The target is Apoptogenic protein 1, a mitochondrial protein from Blattoidea, and the sequence here may cover just one domain of it. Its site is a long, almost entirely helical surface, where aromatic and aliphatic side chains lie among polar and charged ones.

Target sequence: MIGPPDPISNLRPVAYHVPRNEHEIEKEFRVRREEVQKWNETFWTKHNKSFIKERKEFIAANLPPNESAGTGKQTLTADEMSVFYKTFLDKNWKVHVQYNAEWYWKNIGLVIFALRVKIFKIKQRLMSDSQ

The starting design is an 87-residue helical minibinder: DEDEFKEMIEAFKDDEESLFLMGMMYGGQYDDDDEDLYLAILSALKKISGPDSPNVKLLEARFKIRKLINAVANDDDEEFFEVLREF

The predicted pose of the binder on its target:
């Protein structure tokens, strides 16, 4: 009775044939990239919802009550809207500075990982070609 | 949403500080489809400050950082070296 099935290692018949360091760096790069993308999407989803809500409230508070039939969905002038845009940027100045500092910190780290991945891949190709 | 960004760019066409903050916050935040908005902000900022101002250079660096990361993620050696060469 022999019975050990081959399917167990079929998932990984190369379980330890793969150079460990290169695969772990590639996995780490993907994991880190996904974490930064999720962080960025979470921030912008919240921030844009706040921006859109506050813009609608500003327009509603400052729009003459439908005095023009064609203004059903707009329609402050560019000068009137610039008041809102400037106020929103000034109110959120600290949030924007903090986000940008963290954005650069996270993305510079990704560049460093990307360079490490690239260097290992180039070295691996050169060693293969030197036969 | 695209019309909203264009309205903001026009509202701030003479305000370098506001355009710079818009470029830092909104340019390139999602994917390459936002590239047109980033380029519009960059163009407006260049008209105010010139192509060599520190604010223009910082915004260009932001875009290059994303392109380099994506080139490695896509295993695109030609794009990777092209981005490095532009430095």
């Amino acid at each position: 009775m022999i019975g050990p099935p081959d399917p167990i290692s079929n998932l990984r018949p190369v379980a330890y044939h793969v150079p460990r360091n290169e695969h772990e760096i590639e996995k780490e790069f993907r994991v880190r990239r996904e974490e930064v993308q999720k962080w960025n999407e979470t921030f912008w989803t919240k921030h844009n919802k706040s921006f859109i809500k506050e813009r609608k409230e500003f327009i509603a508070a400052n729009l003459p009550p439908n005095e023009s039939a064609g203004t059903g969905k707009q329609t402050l002038t560019a000068d009137e809207m610039s008041v809102f845009y400037k106020t929103f940027l000034d109110k959120n100045w600290k949030v924007h500075v903090q986000y940008n500092a963290e954005w650069y910190w996270k993305n510079i780290g990704l560049v460093i990982f990307a360079l490490r991945v690239k260097i290992f891949k180039i070295k691996q190709r050169l060693m293969s070609d030197s036969q | 949403d695209e019309d909203e960004f264009k309205e903001m760019i026009e509202a701030f066409k003479d305000d370098e500080e506001s355009l710079f903050l818009m470029g830092m916050m909104y340019g390139g935040q999602y994917d390459d489809d936002d590239e047109d908005l980033y380029l519009a902000i960059l163009s407006a900022l260049k008209k105010i400050s010139g192509p060599d101002s520190p604010n223009v250079k910082l915004l260009e660096a932001r875009f290059k950082i994303r392109k380099l990361i994506n080139a490695v993620a896509n295993d695109d050696d030609e794009e990777f070296f092209e981005v490095l060469r532009e430095f």

Every statement about binding here is inferred from predicted structures, and nothing has been measured. Each variant mutates the binder and is compared with the parent sequence, meaning the best design up to that point.

L68R with F80Y is predicted to weaken binding. In the parent sequence, Leu68 on helix 4 grazes target Val111, and Phe80 on helix 5 rests against target Leu115 and Lys118. The variant cannot be placed reliably on the target, so it is only a guess that the added charge and polarity suit this greasy patch poorly.

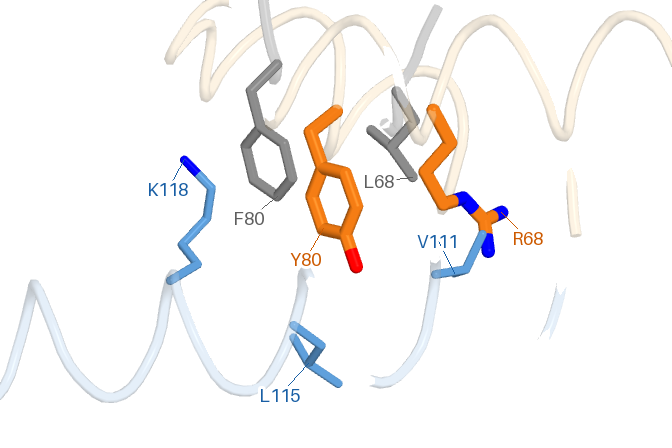
F80Y and L68R beside target Val111, Leu115 and Lys118, with old side chains gray, new ones orange and target residues blue. The close-ups each come from a single predicted structure, whose polar contacts are dashed; the description keeps to bonds found in a majority of the models.

E7M with V72M leaves predicted binding about the same. On helix 1, Met7 cannot make glutamate's hydrogen bond to target Tyr85, though it still touches the ring and adds target Ala78. On helix 4, Met72 keeps valine's partners and reaches target Lys118. The extra packing may simply offset lost polar contacts.

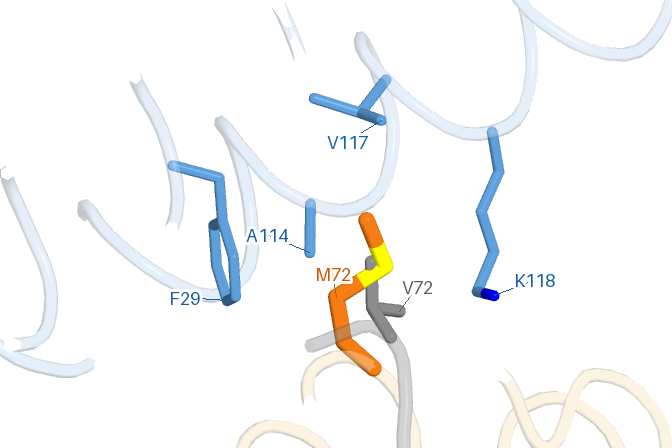
V72M with target Phe29, Ala114, Val117 and Lys118.

With A11V and F80L, predicted binding is essentially unchanged. Val11 on helix 1 adds contact with target Lys86, but binder Asp15 loses its salt bridge to that lysine. The smaller Leu80 keeps target Lys118 and lets go of Leu115.

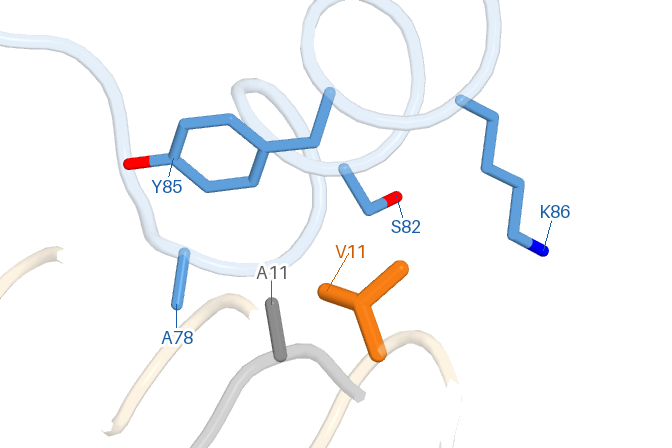
A11V with target Ala78, Ser82, Tyr85 and Lys86.

E4I with N74D is predicted to stabilize the complex, and both enter the parent sequence. On helix 1, Ile4 gives up a salt bridge to target Arg55 but still lies against target Phe51 and Arg55, and now Tyr85. A branched hydrocarbon plausibly suits these aromatic neighbors. Binder position 74 has no steady contact before or after, although the adjacent Asp75 gains a salt bridge to target Arg125, so either mutation could contribute.

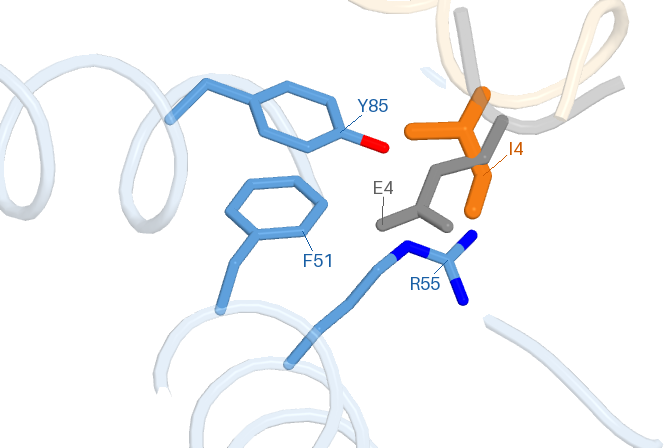
E4I with target Phe51, Arg55 and Tyr85.

Y30K with D77E makes little difference to predicted binding. Lys30, in a binder loop, loses tyrosine's contact with target Asn10. Glu77 on helix 5 preserves the negative charge and the salt bridges to target Lys118 and Arg125. Neither mutation is kept.

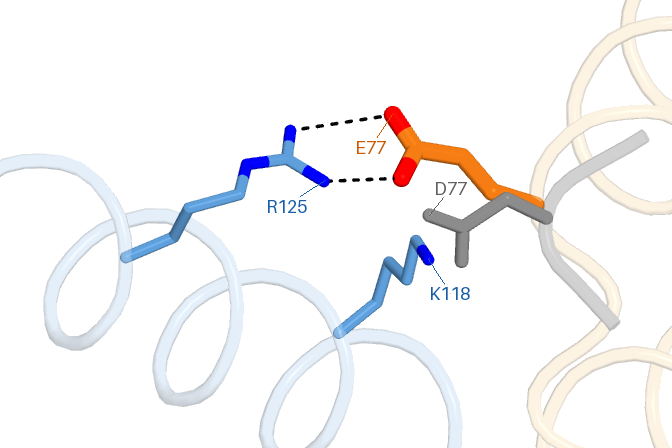
D77E with target Lys118 and Arg125.

Predicted binding is stronger with L21K and M25F, both on helix 2, and the pair is carried forward. Where Leu21 touched target His96, Lys21 forms a salt bridge with target Asp90 and lies against Trp93. Phe25 keeps methionine's contacts with target Trp44 and His96, trading Phe43 and Tyr99 for His47. A complementary charge and a ring among rings both make chemical sense, but the whole binder also shifts, so the credit cannot be divided.

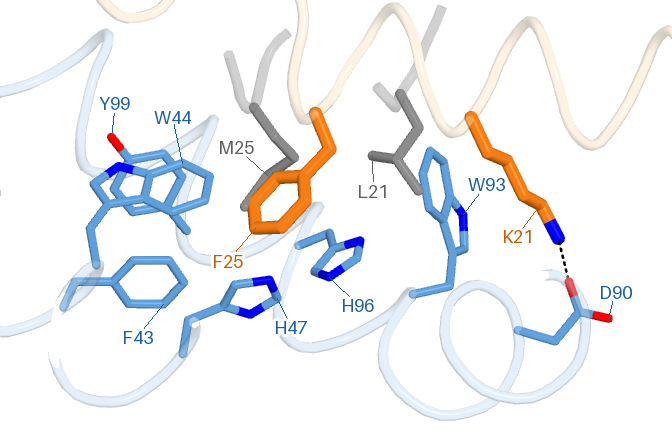
M25F and L21K with target Trp44, His47, Asp90, Trp93 and His96.

D31E with R62K is predicted to destabilize the complex. Binder loop residue 31 loses a faint contact with target Arg12, while Lys62 on helix 4 settles against target Trp103 and Tyr104, where arginine only brushed Tyr104. These contacts do not explain the decline.

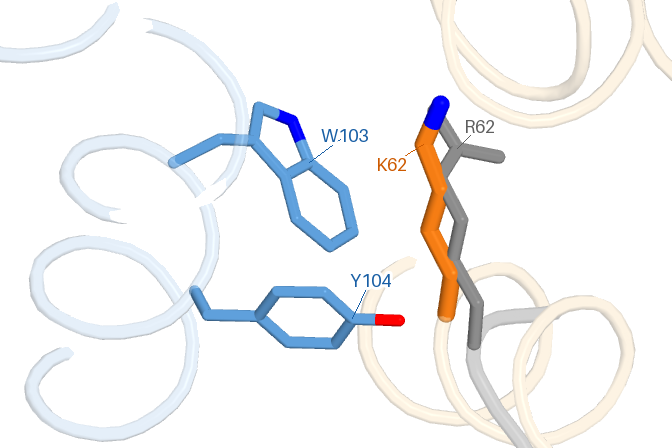
R62K with target Trp103 and Tyr104, the old binder overlaid on the new pose.

A73I, on its own, is predicted to strengthen binding and joins the parent sequence. Ala73 on helix 4 offered a backbone hydrogen bond to target Arg33. Isoleucine instead nestles against target Arg33, Asn107, Leu110 and Val111, probably filling a partly hydrophobic space that a methyl group leaves open.

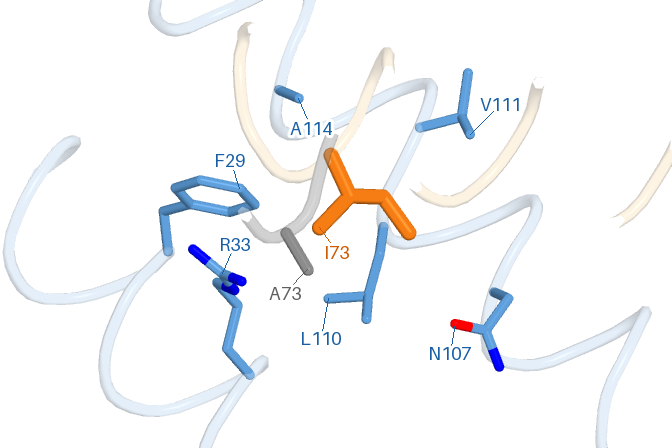
A73I with target Arg33, Asn107, Leu110 and Val111.

With F25E and I69V, predicted binding is weaker. Binder Phe25 by now sits among target His47, Leu89, Asn92, Trp93 and His96. Glutamate loses His47 and Asn92 and, despite a backbone hydrogen bond to His96, probably pays for bringing a charge into this cluster. Val69 on helix 4 loses target Tyr104, which may also matter.

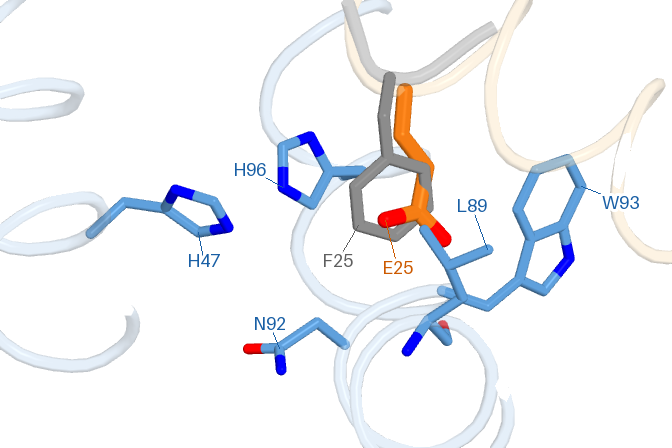
F25E with target His47, Leu89, Asn92, Trp93 and His96.

R62L with V72D has no clear effect on predicted binding, and the parent sequence stands. Leu62 gains packing and a backbone hydrogen bond with target Tyr104, and Asp72 touches target Val111 as valine did, while binder Asp77 loses its salt bridge to target Lys118. Tolerance of a charge suggests that position 72 is partly exposed.

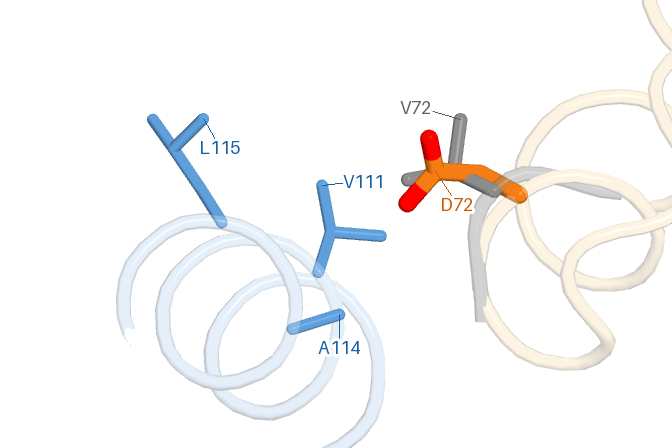
V72D with target Val111, Ala114 and Leu115.

Q29A with R66Q is predicted to stabilize the complex, so both are kept. Gln66 on helix 4 stays against target Trp103 and Tyr104, with its hydrogen bond going to Tyr104 where arginine's went to Asn100. Binder loop residue 29 only skims the target in either form, but its neighbor Tyr30 gains packing on target Trp44 and Tyr99 and a hydrogen bond to Asn100. The benefit may therefore be indirect, with the pair making room for this tyrosine.

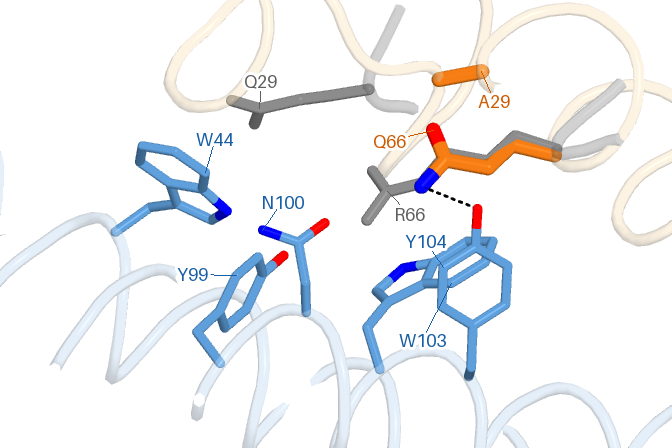
R66Q and Q29A with target Trp44, Tyr99, Asn100, Trp103 and Tyr104.

M22L with F25G is predicted to weaken binding greatly. Position 22 on helix 2 just grazes target Leu89 either way. Glycine, having no side chain, reduces the close fit of Phe25 to glancing contacts, and it may also loosen the helix. Binder Tyr26 loses its hydrogen bond to target His47, and binder Tyr30 comes away from target Trp44 and Tyr99.

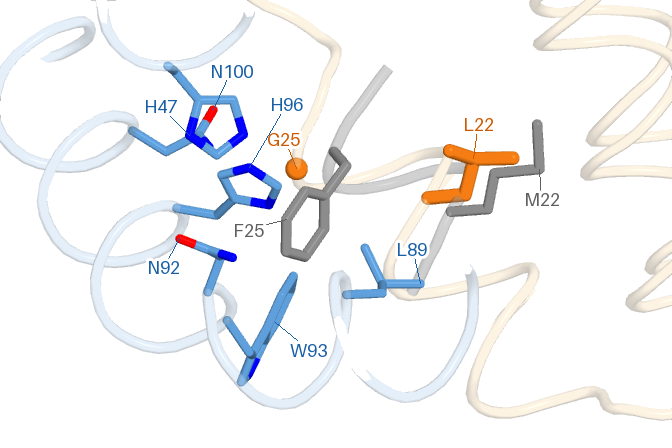
F25G and M22L with target His47, Leu89, Asn92, Trp93 and His96.

When F25G is paired with G27Q, predicted binding is also far weaker. Gln27 in the binder loop picks up target Trp44, but the ring at position 25 is gone and binder Tyr26 loses its hold on target Trp44 and His47. F25G is common to both large declines, making it the likely cause.

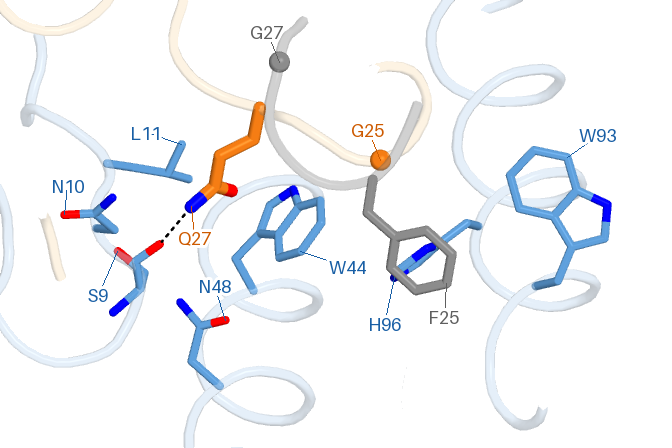
F25G and G27Q with target Trp44, Asn48, Trp93 and His96.

N70F leaves predicted binding about level and is not adopted. On helix 4, Phe70 lies against target Trp103, which asparagine hardly reached. An added aromatic contact does not guarantee a gain.

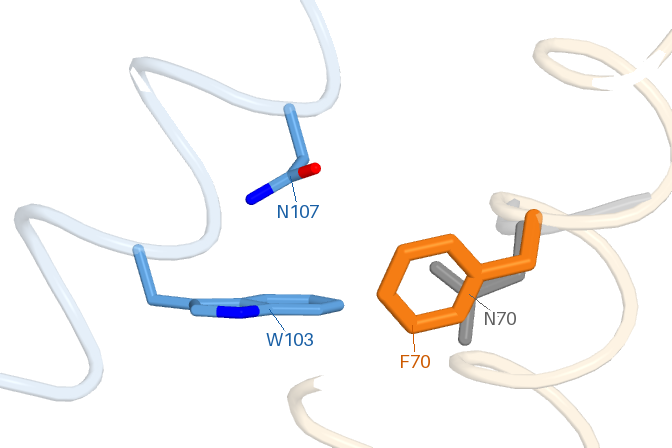
N70F with target Trp103 and Asn107.

F12L with R62L is predicted neither to stabilize nor to destabilize the complex appreciably. On helix 1, Leu12 keeps target Tyr85 but loses Lys86 and Leu89, while binder position 62 stays marginal. Binder Met22 takes up contact with target Leu89, perhaps compensating.

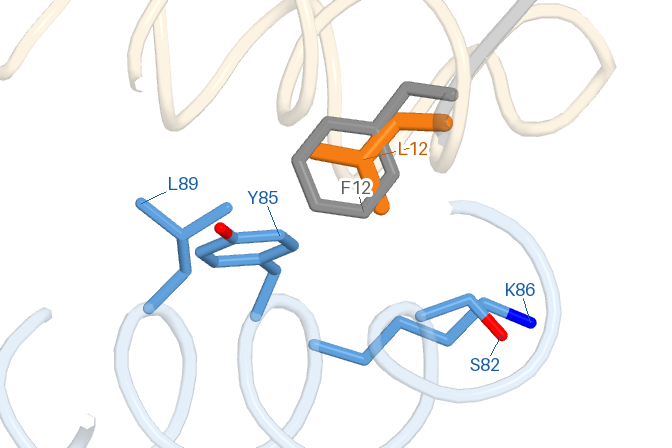
F12L with target Ser82, Tyr85, Lys86 and Leu89.

For F12L with V72L, predicted binding is much like that of the parent sequence, which stays in place. Leu12 again holds only target Tyr85, and binder Met22 again covers target Leu89. Leu72 meets target Val111 just as valine did.

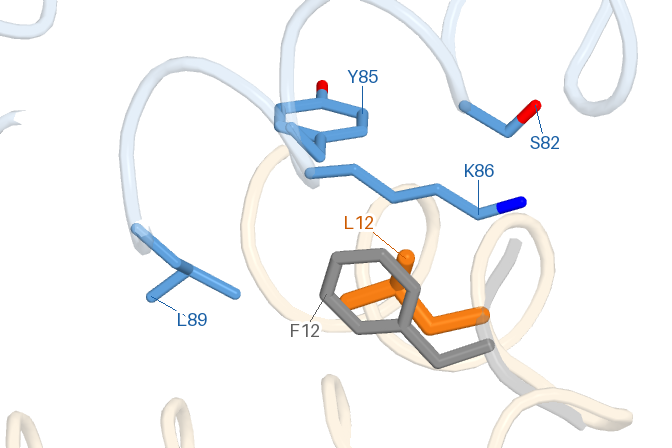
F12L beside target Ser82, Tyr85, Lys86 and Leu89.

The best design overall carries E4I, L21K, M25F, Q29A, R66Q, A73I and N74D. Its predicted binding is far stronger than that of the starting design, and its interface is modelled with confidence.

Final sequence: DEDIFKEMIEAFKDDEESLFKMGMFYGGAYDDDDEDLYLAILSALKKISGPDSPNVKLLEARFKIQKLINAVIDDDDEEFFEVLREF

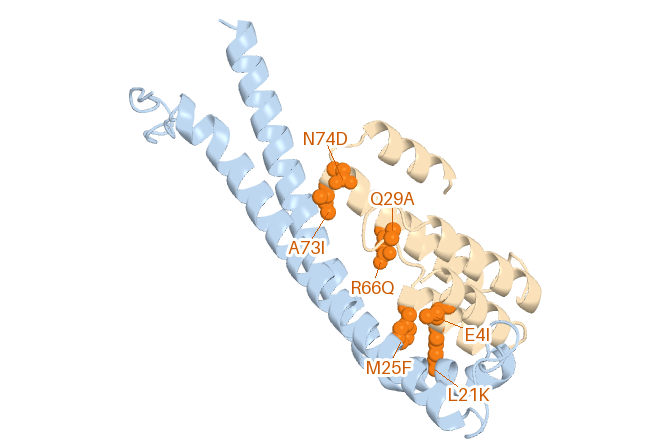
The whole final complex, with the target pale blue, the binder pale orange and side chains that differ from the start as orange spheres.

The predictions favor a binder that covers this target's aromatic and aliphatic patches with well-fitted side chains. The clearest cases are phenylalanine at binder position 25, among target His47, Leu89, Trp93 and His96, and isoleucine at 73, against target Leu110 and Val111. With support only from paired mutations, they also favor isoleucine at 4 near target Phe51 and Tyr85, lysine at 21 opposite target Asp90, and glutamine at 66 with a small residue at 29. Binder Tyr26, Tyr30 and Ile69 extend the packing, while aspartates at 15, 74, 75 and 77 pair with basic target residues.

Binder positions 12, 70 and 72 tolerate the substitutions tried, with no predicted gain. The predictions argue most strongly against glycine at 25. They also disfavor an acid there combined with a shorter side chain at 69, arginine at 68 with tyrosine at 80, and glutamate at 31 with lysine at 62.